Substitutions in an antibody Fv against a DUF3124 protein

The starting design is an antibody Fv modeled against a DUF3124 domain-containing protein from Flavobacteriaceae. All structures and binding effects here are computed, not measured, and may be mistaken.

Target: MAKGQSYLSVYSEIYSITEHRTINLTVTVSLRNVSTLHNIYLFKANYYNTKGDLIRTYFDEPISLKPLETIEIVIDEKDDHGGSGANFVFDWALSNNDHEPFFEAVMISTSGQQGISFTTQGIKL

Starting design: VH: EVQLVQSGAEVKKPGESLRISCKGSGYSSRDGSVTWVRQMPGKGLEWMGRINPDVGYTNYSPSFQGHVTISADKSISTAYLQWSSLKASDTAMYYCARTHFLKQRALDYWGQGTLVTVSS VL: DIQMTQSPSSLSASVGDRVTITCRASQSIKLDLNWYQQKPGKAPKLLIYAASSLESGVPSRFSGSGSGTDFTLTISSLQPEDFATYYCQQRLTSDSITFGQGTKVEIK

Co-folded model of the target and the binder:
């Protein structure tokens, strides 16, 4: 099996108006098997804060994703432990050297009269 | 809708073998592992080990390694806890629970328990 | 090995009281702490995961706080159905899981 590691930037909060004010965000992280044919294996998902400290390990044992399967991690709006420069690192393996997994985060706030939404995409390390 | 149904109570003698079961429904095995927890009479909870049936990964507490065997049959969504030779000190309530990977491996659904009594 | 110590081991309280249970880890477990409720003759039930995240269906009078080594479960206004034993649980690594010894909450 081919092994790999991917990075995904995440915002549990974002600066608004001044450098002294932030808005908390709901984060949905999607971990996607984009192969139509083969399983992939995810064996670690680590969440780091803005300072680079590991603050949460979501899993550190193998799980499989079927072709086109997605699993999601949700970070609640009230959970601002990651800060504005939060990080995920994923460890994965391919069963047949097909398509590498795709990692994406969607950040949303519905506070106030206007909503905020934006995405980030993972990169292979 | 998630359910874990355990096999019934057992009364055994020291030295006998035993396998108890935990059948899951209403969730995908990819969503978590099955964890076994012991509760001795009047005591707290003790983690025994777990199995991820999807990939066959098994992990044991050091206190239980070599004393029990954890296994699964993915085709019938069933996990097992097995002793080759029971001791009187194995008398306890045994729970299975789902380990939820995405909730800091919290045990979010539990079986009803299997009482195992080992006496002469 | 990470030891989890709960305080107090038991307490008596009246309906409506604010109840606080603490859990201390022998080393930092970051936010990897879960809380469970167990009533006599029943399986445990998950209340809080990741130190402060409330499980679906759990009343909002339950809250969790803390990080590192010191964690607290709070019941803001104790109800008759809350008399039970409460357990904290750490899972910092995949190789080791430790429960606290439990805190029994009884009717005064």
């Amino acid at each position: 099996m081919a092994k790999g590691q991917s990075y995904l930037s995440v915002y549990s909060e974002i600066y608004s108006i001044t450098e002294h004010r932030t808005i908390n965000l709901t984060v949905t992280v999607s971990l996607r098997n984009v192969s139509t044919l083969h399983n992939i294996y995810l064996f670690k998902a680590n969440y780091y804060n803005t300072k680079g400290d590991l603050i949460r390990t979501y899993f550190d044992e193998p799980i499989s994703l079927k072709p086109l399967e997605t699993i999601e991690i949700v970070i609640d709006e009230k959970d601002d432990h990651g800060g504005s420069g939060a990080n995920f690192v994923f460890d994965w393996a391919l069963s047949n050297n097909d398509h590498e997994p795709f990692f994406e985060a969607v950040m949303i706030s519905t506070s106030g009269q206007q909503g905020i939404s934006f995405t980030t995409q993972g990169i292979k390390l | 809708e998630v359910q874990l149904v355990q096999s019934g109570a057992e009364v055994k003698k020291p030295g006998e073998s035993l396998r108890i079961s935990c059948k899951g429904s209403g969730y995908s095995s990819r969503d978590g592992s099955v964890t076994w927890v012991r509760q001795m009479p009047g005591k707290g909870l003790e983690w025994m080990g777990r199995i991820n049936p999807d990939v066959g990964y098994t992990n044991y507490s050091p206190s239980f390694q070599g004393h029990v065997t954890i296994s699964a049959d993915k085709s019938i969504s069933t996990a097992y806890l097995q002793w080759s030779s029971l001791k009187a000190s194995d008398t306890a309530m045994y729970y299975c629970a789902r380990t939820h990977f995405l909730k800091q491996r919290a045990l979010d659904y539990w079986g009803q328990g299997t009482l195992v009594t080992v006496s002469s | 090995d990470i030891q989890m110590t709960q305080s107090p081991s038991s307490l008596s309280a009246s309906v409506g009281d604010r109840v606080t249970i603490t859990c201390r880890a022998s080393q930092s477990i970051k936010l990897d702490l879960n809380w469970y409720q167990q009533k006599p003759g029943k399986a445990p039930k998950l209340l809080i995961y990741a130190a402060s995240s409330l499980e679906s269906g759990v009343p909002s009078r339950f809250s969790g706080s803390g990080s590192g080594t010191d964690f607290t479960l709070t019941i803001s206004s104790l109800q008759p159905e809350d008399f039970a034993t409460y357990y904290c649980q750490q899972r910092l690594t995949s190789d080791s899981i430790t429960f606290g010894q439990g805190t029994k909450v009884e009717i005064k």

Numbering is sequential along each chain. The Fv sits mainly on the target's strands and loops from L54 to I73. VH F101 and L102 cover a hydrophobic patch at target F59, I63 and I73, while VH R50 and R30 form salt bridges with target E61 and E69, respectively. VL K30 lies against target L54 and I55.

1. VH D54H+R105Y has a favorable predicted effect on binding. VH Y105 gives up the arginine's hydrogen bond to the target T57 backbone, which VL R91 takes over, and instead rests against and hydrogen-bonds to target E61. VH H54 loses the aspartate's bond to target S64. The tyrosine looks the likelier contributor, but the round cannot separate them. This becomes the working design.

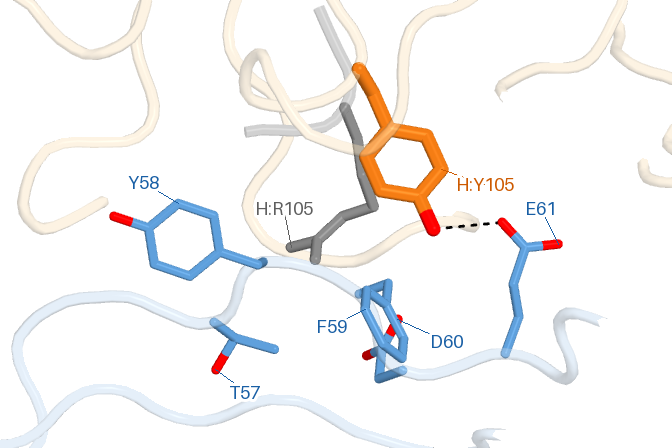
VH R105Y beside target T57 to E61, with the old side chain gray, the new one orange and target residues blue. The close-ups each come from a single predicted structure, whose polar contacts are dashed; the text counts only contacts that most of the models share.

2. In the VH Q104H variant, predicted recognition of the target is poorer than in the working design. Histidine keeps the glutamine's contact with target R56 and adds a hydrogen bond, but VL L31 leaves target H81 and VL R91 releases target T57. Those losses may outweigh the gain, and the glutamine stays.

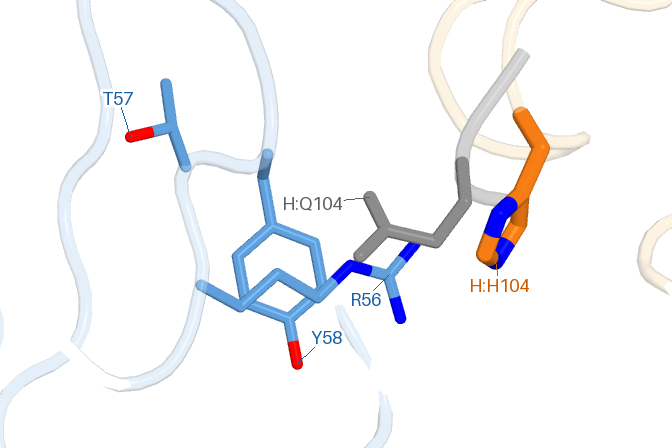
VH Q104H beside target R56, T57 and Y58.

3. When VH F101L + VL R91G is modeled, the complex is destabilized. Phenylalanine touches target F59, I63 and I71, whereas leucine reaches E61 and I63. Glycine loses the arginine's bond to the target T57 backbone. Either reduced hydrophobic coverage or the missing bond could be responsible, and neither substitution is kept.

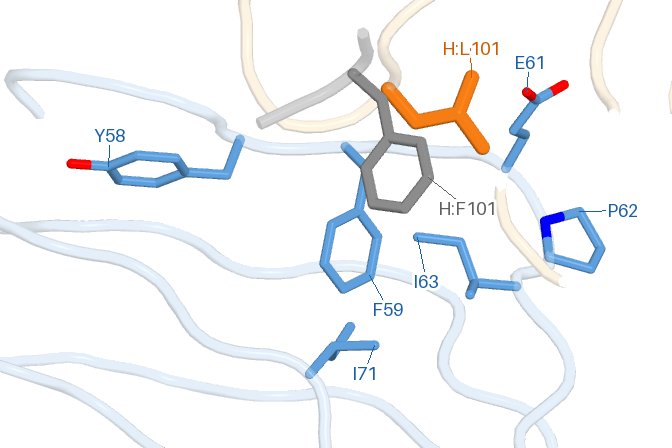
VH F101L near target F59, E61, I63 and I71.

4. The prediction is that VH R50T + VL K30R strengthens binding. Threonine gives up the salt bridge to target E61, but VL R91 moves from target T57 to form one, and VH Y105 now bonds to the backbone of target D60 and E61. VL R30 settles against target L54, which the lysine by now only grazes. The rearranged network may suit this acidic loop better. Both substitutions join the working design.

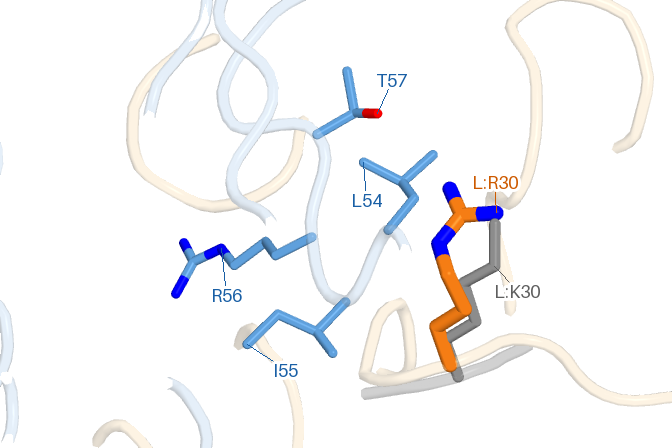
VL K30R beside target L54 to T57.

5. One would expect VH S33N+L102R to bind more weakly than the working design. VH N33 turns a faint contact with target E61 into a hydrogen bond, while VH R102, like the leucine it replaces, only brushes the target. The contacts do not explain the decline, though a charge beside the hydrophobic patch may be costly. The pair is dropped.

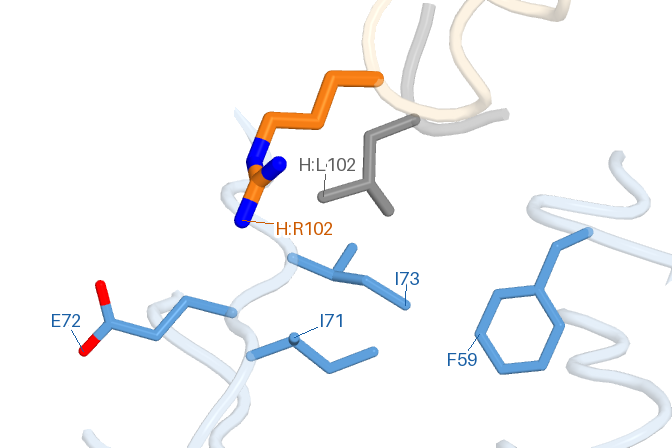
VH L102R near target F59, I71, E72 and I73.

6. The modeled interaction of VH Y105F + VL L31R loses a great deal of strength against the working design. Phenylalanine lacks the hydroxyl that bonds to the backbone of target D60 and E61, and arginine adds charge where leucine skims target I55. No reliable bound arrangement emerges, so the cause remains uncertain. Neither is kept.

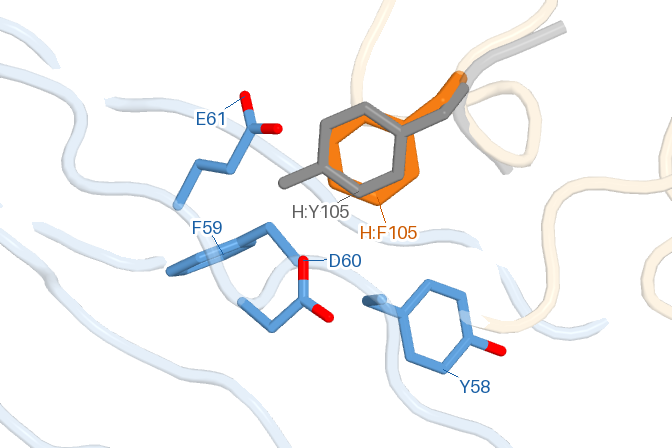
VH Y105F with target Y58, F59, D60 and E61.

7. VH H54D + VL A50Y has a favorable predicted effect. The restored aspartate regains its bond to target S64, where histidine has no lasting contact, and neighboring VH N52 and V55 gain contacts too. VL Y50 lies against target R56, which alanine scarcely reaches, and hydrogen-bonds to the target I55 backbone. Either site could supply the benefit, and both enter the working design.

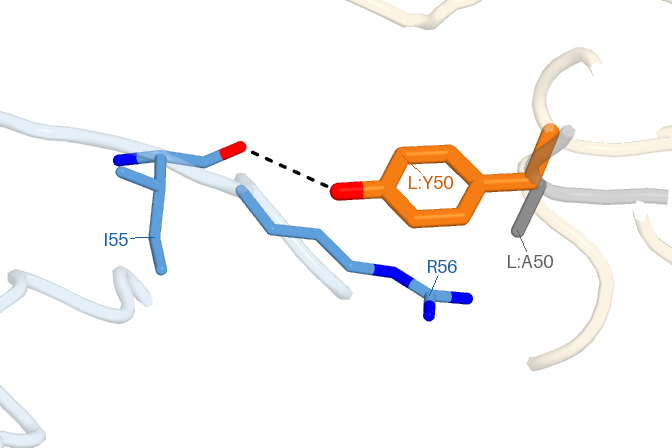
VL A50Y beside target I55 and R56.

8. In the VH N59D+Y105F variant, computed recognition is poorer than in the working design. VH F105 still rests on target F59 and E61 but loses the backbone bonds to D60 and E61, suggesting that the hydroxyl matters. VH D59 loses the asparagine's light touch on target E61 and might also be repelled by it. Both are discarded.

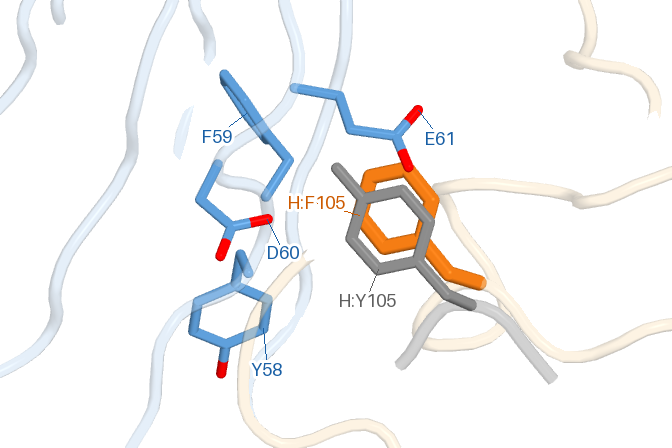
VH Y105F beside target Y58 to E61.

9. When VH F101W is modeled, the complex is greatly stabilized. Tryptophan keeps the phenylalanine's contacts with target F59, I63 and I71 and extends to Y58 and I73. Its larger ring probably fills the hydrophobic patch more completely. The gain belongs to this one substitution, and comes even though VH R30 approaches the like-charged target K66. The working design adopts it.

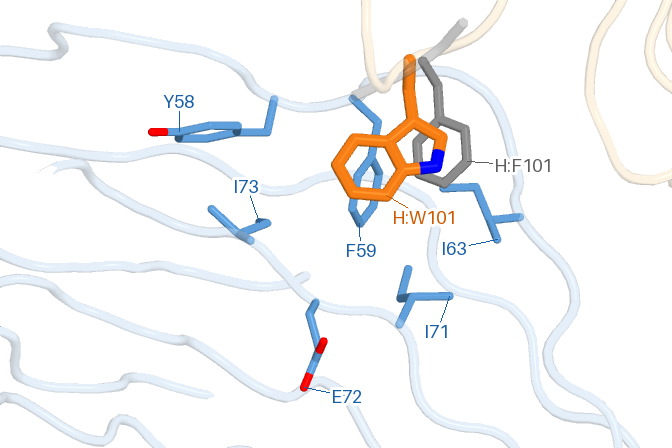
VH F101W among target Y58, F59, I63, I71 and I73.

10. The prediction is that VH W101M+Y105N weakens binding sharply. Of the tryptophan's partners, methionine retains only target F59 and I63. Asparagine hardly reaches target E61, losing the tyrosine's packing and backbone bonds. Both rings go at once, so their shares of the loss are unknown. The working design stands.

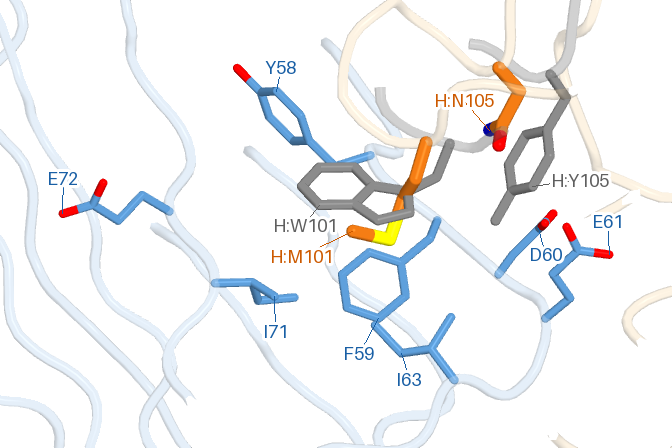
VH W101M+Y105N near target Y58 to E61, I63 and I71.

11. One would expect VH T50I+Y105I to bind far more weakly than the working design. At VH position 50, both side chains only graze target E61. VH I105 exchanges the tyrosine's packing and hydrogen bonds for a faint touch on target D60, which seems the likelier cause. Neither is carried forward.

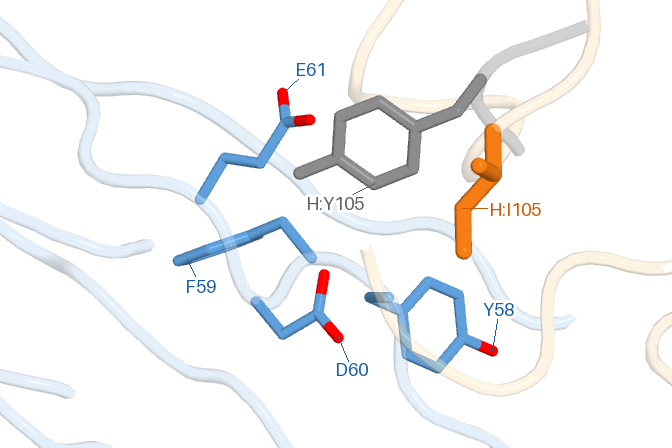
VH Y105I beside target Y58 to E61.

12. The modeled interaction of VH Y105H loses much of the working design's strength. Histidine still contacts target F59 and bonds to the Y58 backbone, but no longer holds D60 or E61. This lone substitution suggests that a shorter polar ring cannot span the distance that tyrosine does. Tyrosine stays.

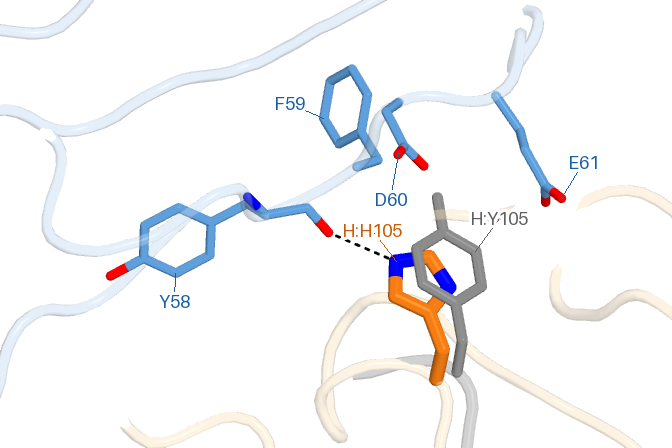
VH Y105H beside target Y58 to E61.

13. VH Y57F+W101F has a strongly unfavorable predicted effect. VH F57 lies on target E61 and P62 just as the tyrosine does, while VH F101 loses target Y58 and I73. This reverses round 9 and points to the missing tryptophan, although a cost at VH position 57 cannot be excluded. The pair is set aside.

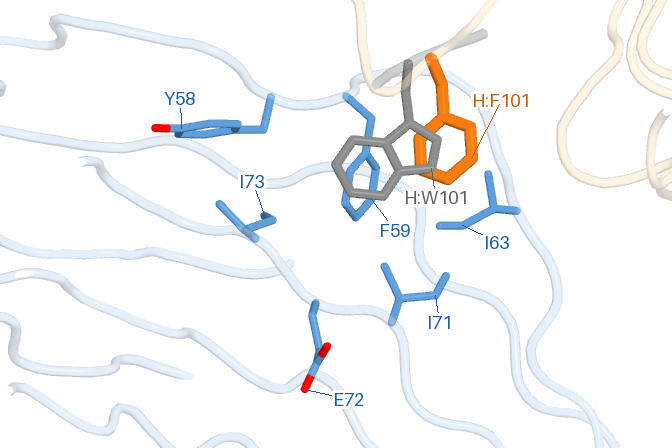
VH W101F among target Y58, F59, I63, I71 and I73.

14. In the VH S33H variant, predicted recognition is poorer than in the working design. Histidine presses against and hydrogen-bonds to target E61, which serine scarcely touches, while VH V55 loses contact with target S64. The contacts offer no clear explanation, though the space around target E61 may already be crowded. Serine stays.

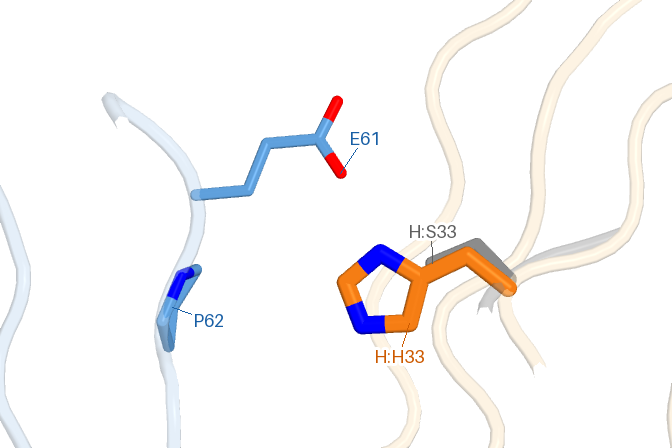
VH S33H beside target E61 and P62.

The best design is the one from round 9, carrying VH R50T+F101W+R105Y and VL K30R+A50Y, with VH D54 restored. It is predicted to bind far better than the starting design, and its interface is modeled with confidence.

Final design: VH: EVQLVQSGAEVKKPGESLRISCKGSGYSSRDGSVTWVRQMPGKGLEWMGTINPDVGYTNYSPSFQGHVTISADKSISTAYLQWSSLKASDTAMYYCARTHWLKQYALDYWGQGTLVTVSS VL: DIQMTQSPSSLSASVGDRVTITCRASQSIRLDLNWYQQKPGKAPKLLIYYASSLESGVPSRFSGSGSGTDFTLTISSLQPEDFATYYCQQRLTSDSITFGQGTKVEIK

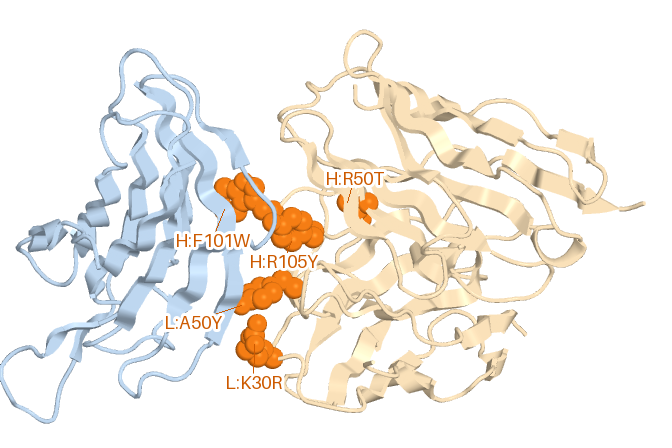
The final complex, with the target pale blue, the binder pale orange and side chains that differ from the start as orange spheres.

The predictions favor two aromatic anchors in the third VH binding loop. Position 101 does best with tryptophan, broad enough to cover target Y58, F59, I63, I71 and I73. Position 105 does best with tyrosine, whose ring lies on target F59 and E61 while its hydroxyl apparently reaches the backbone of D60 and E61.

Around them, the favored design pairs VL R91 with target D60 and E61, and VH R30 with target E69. It also sets VL Y50 against target R56 and VL R30 against target L54 and I55, though these two, like VH T50, improve the prediction only as members of pairs.

The predictions argue against smaller side chains at either anchor or removal of the VH Y105 hydroxyl. They also discourage histidine at VH positions 33 and 104, where an added hydrogen bond still comes with weaker expected binding.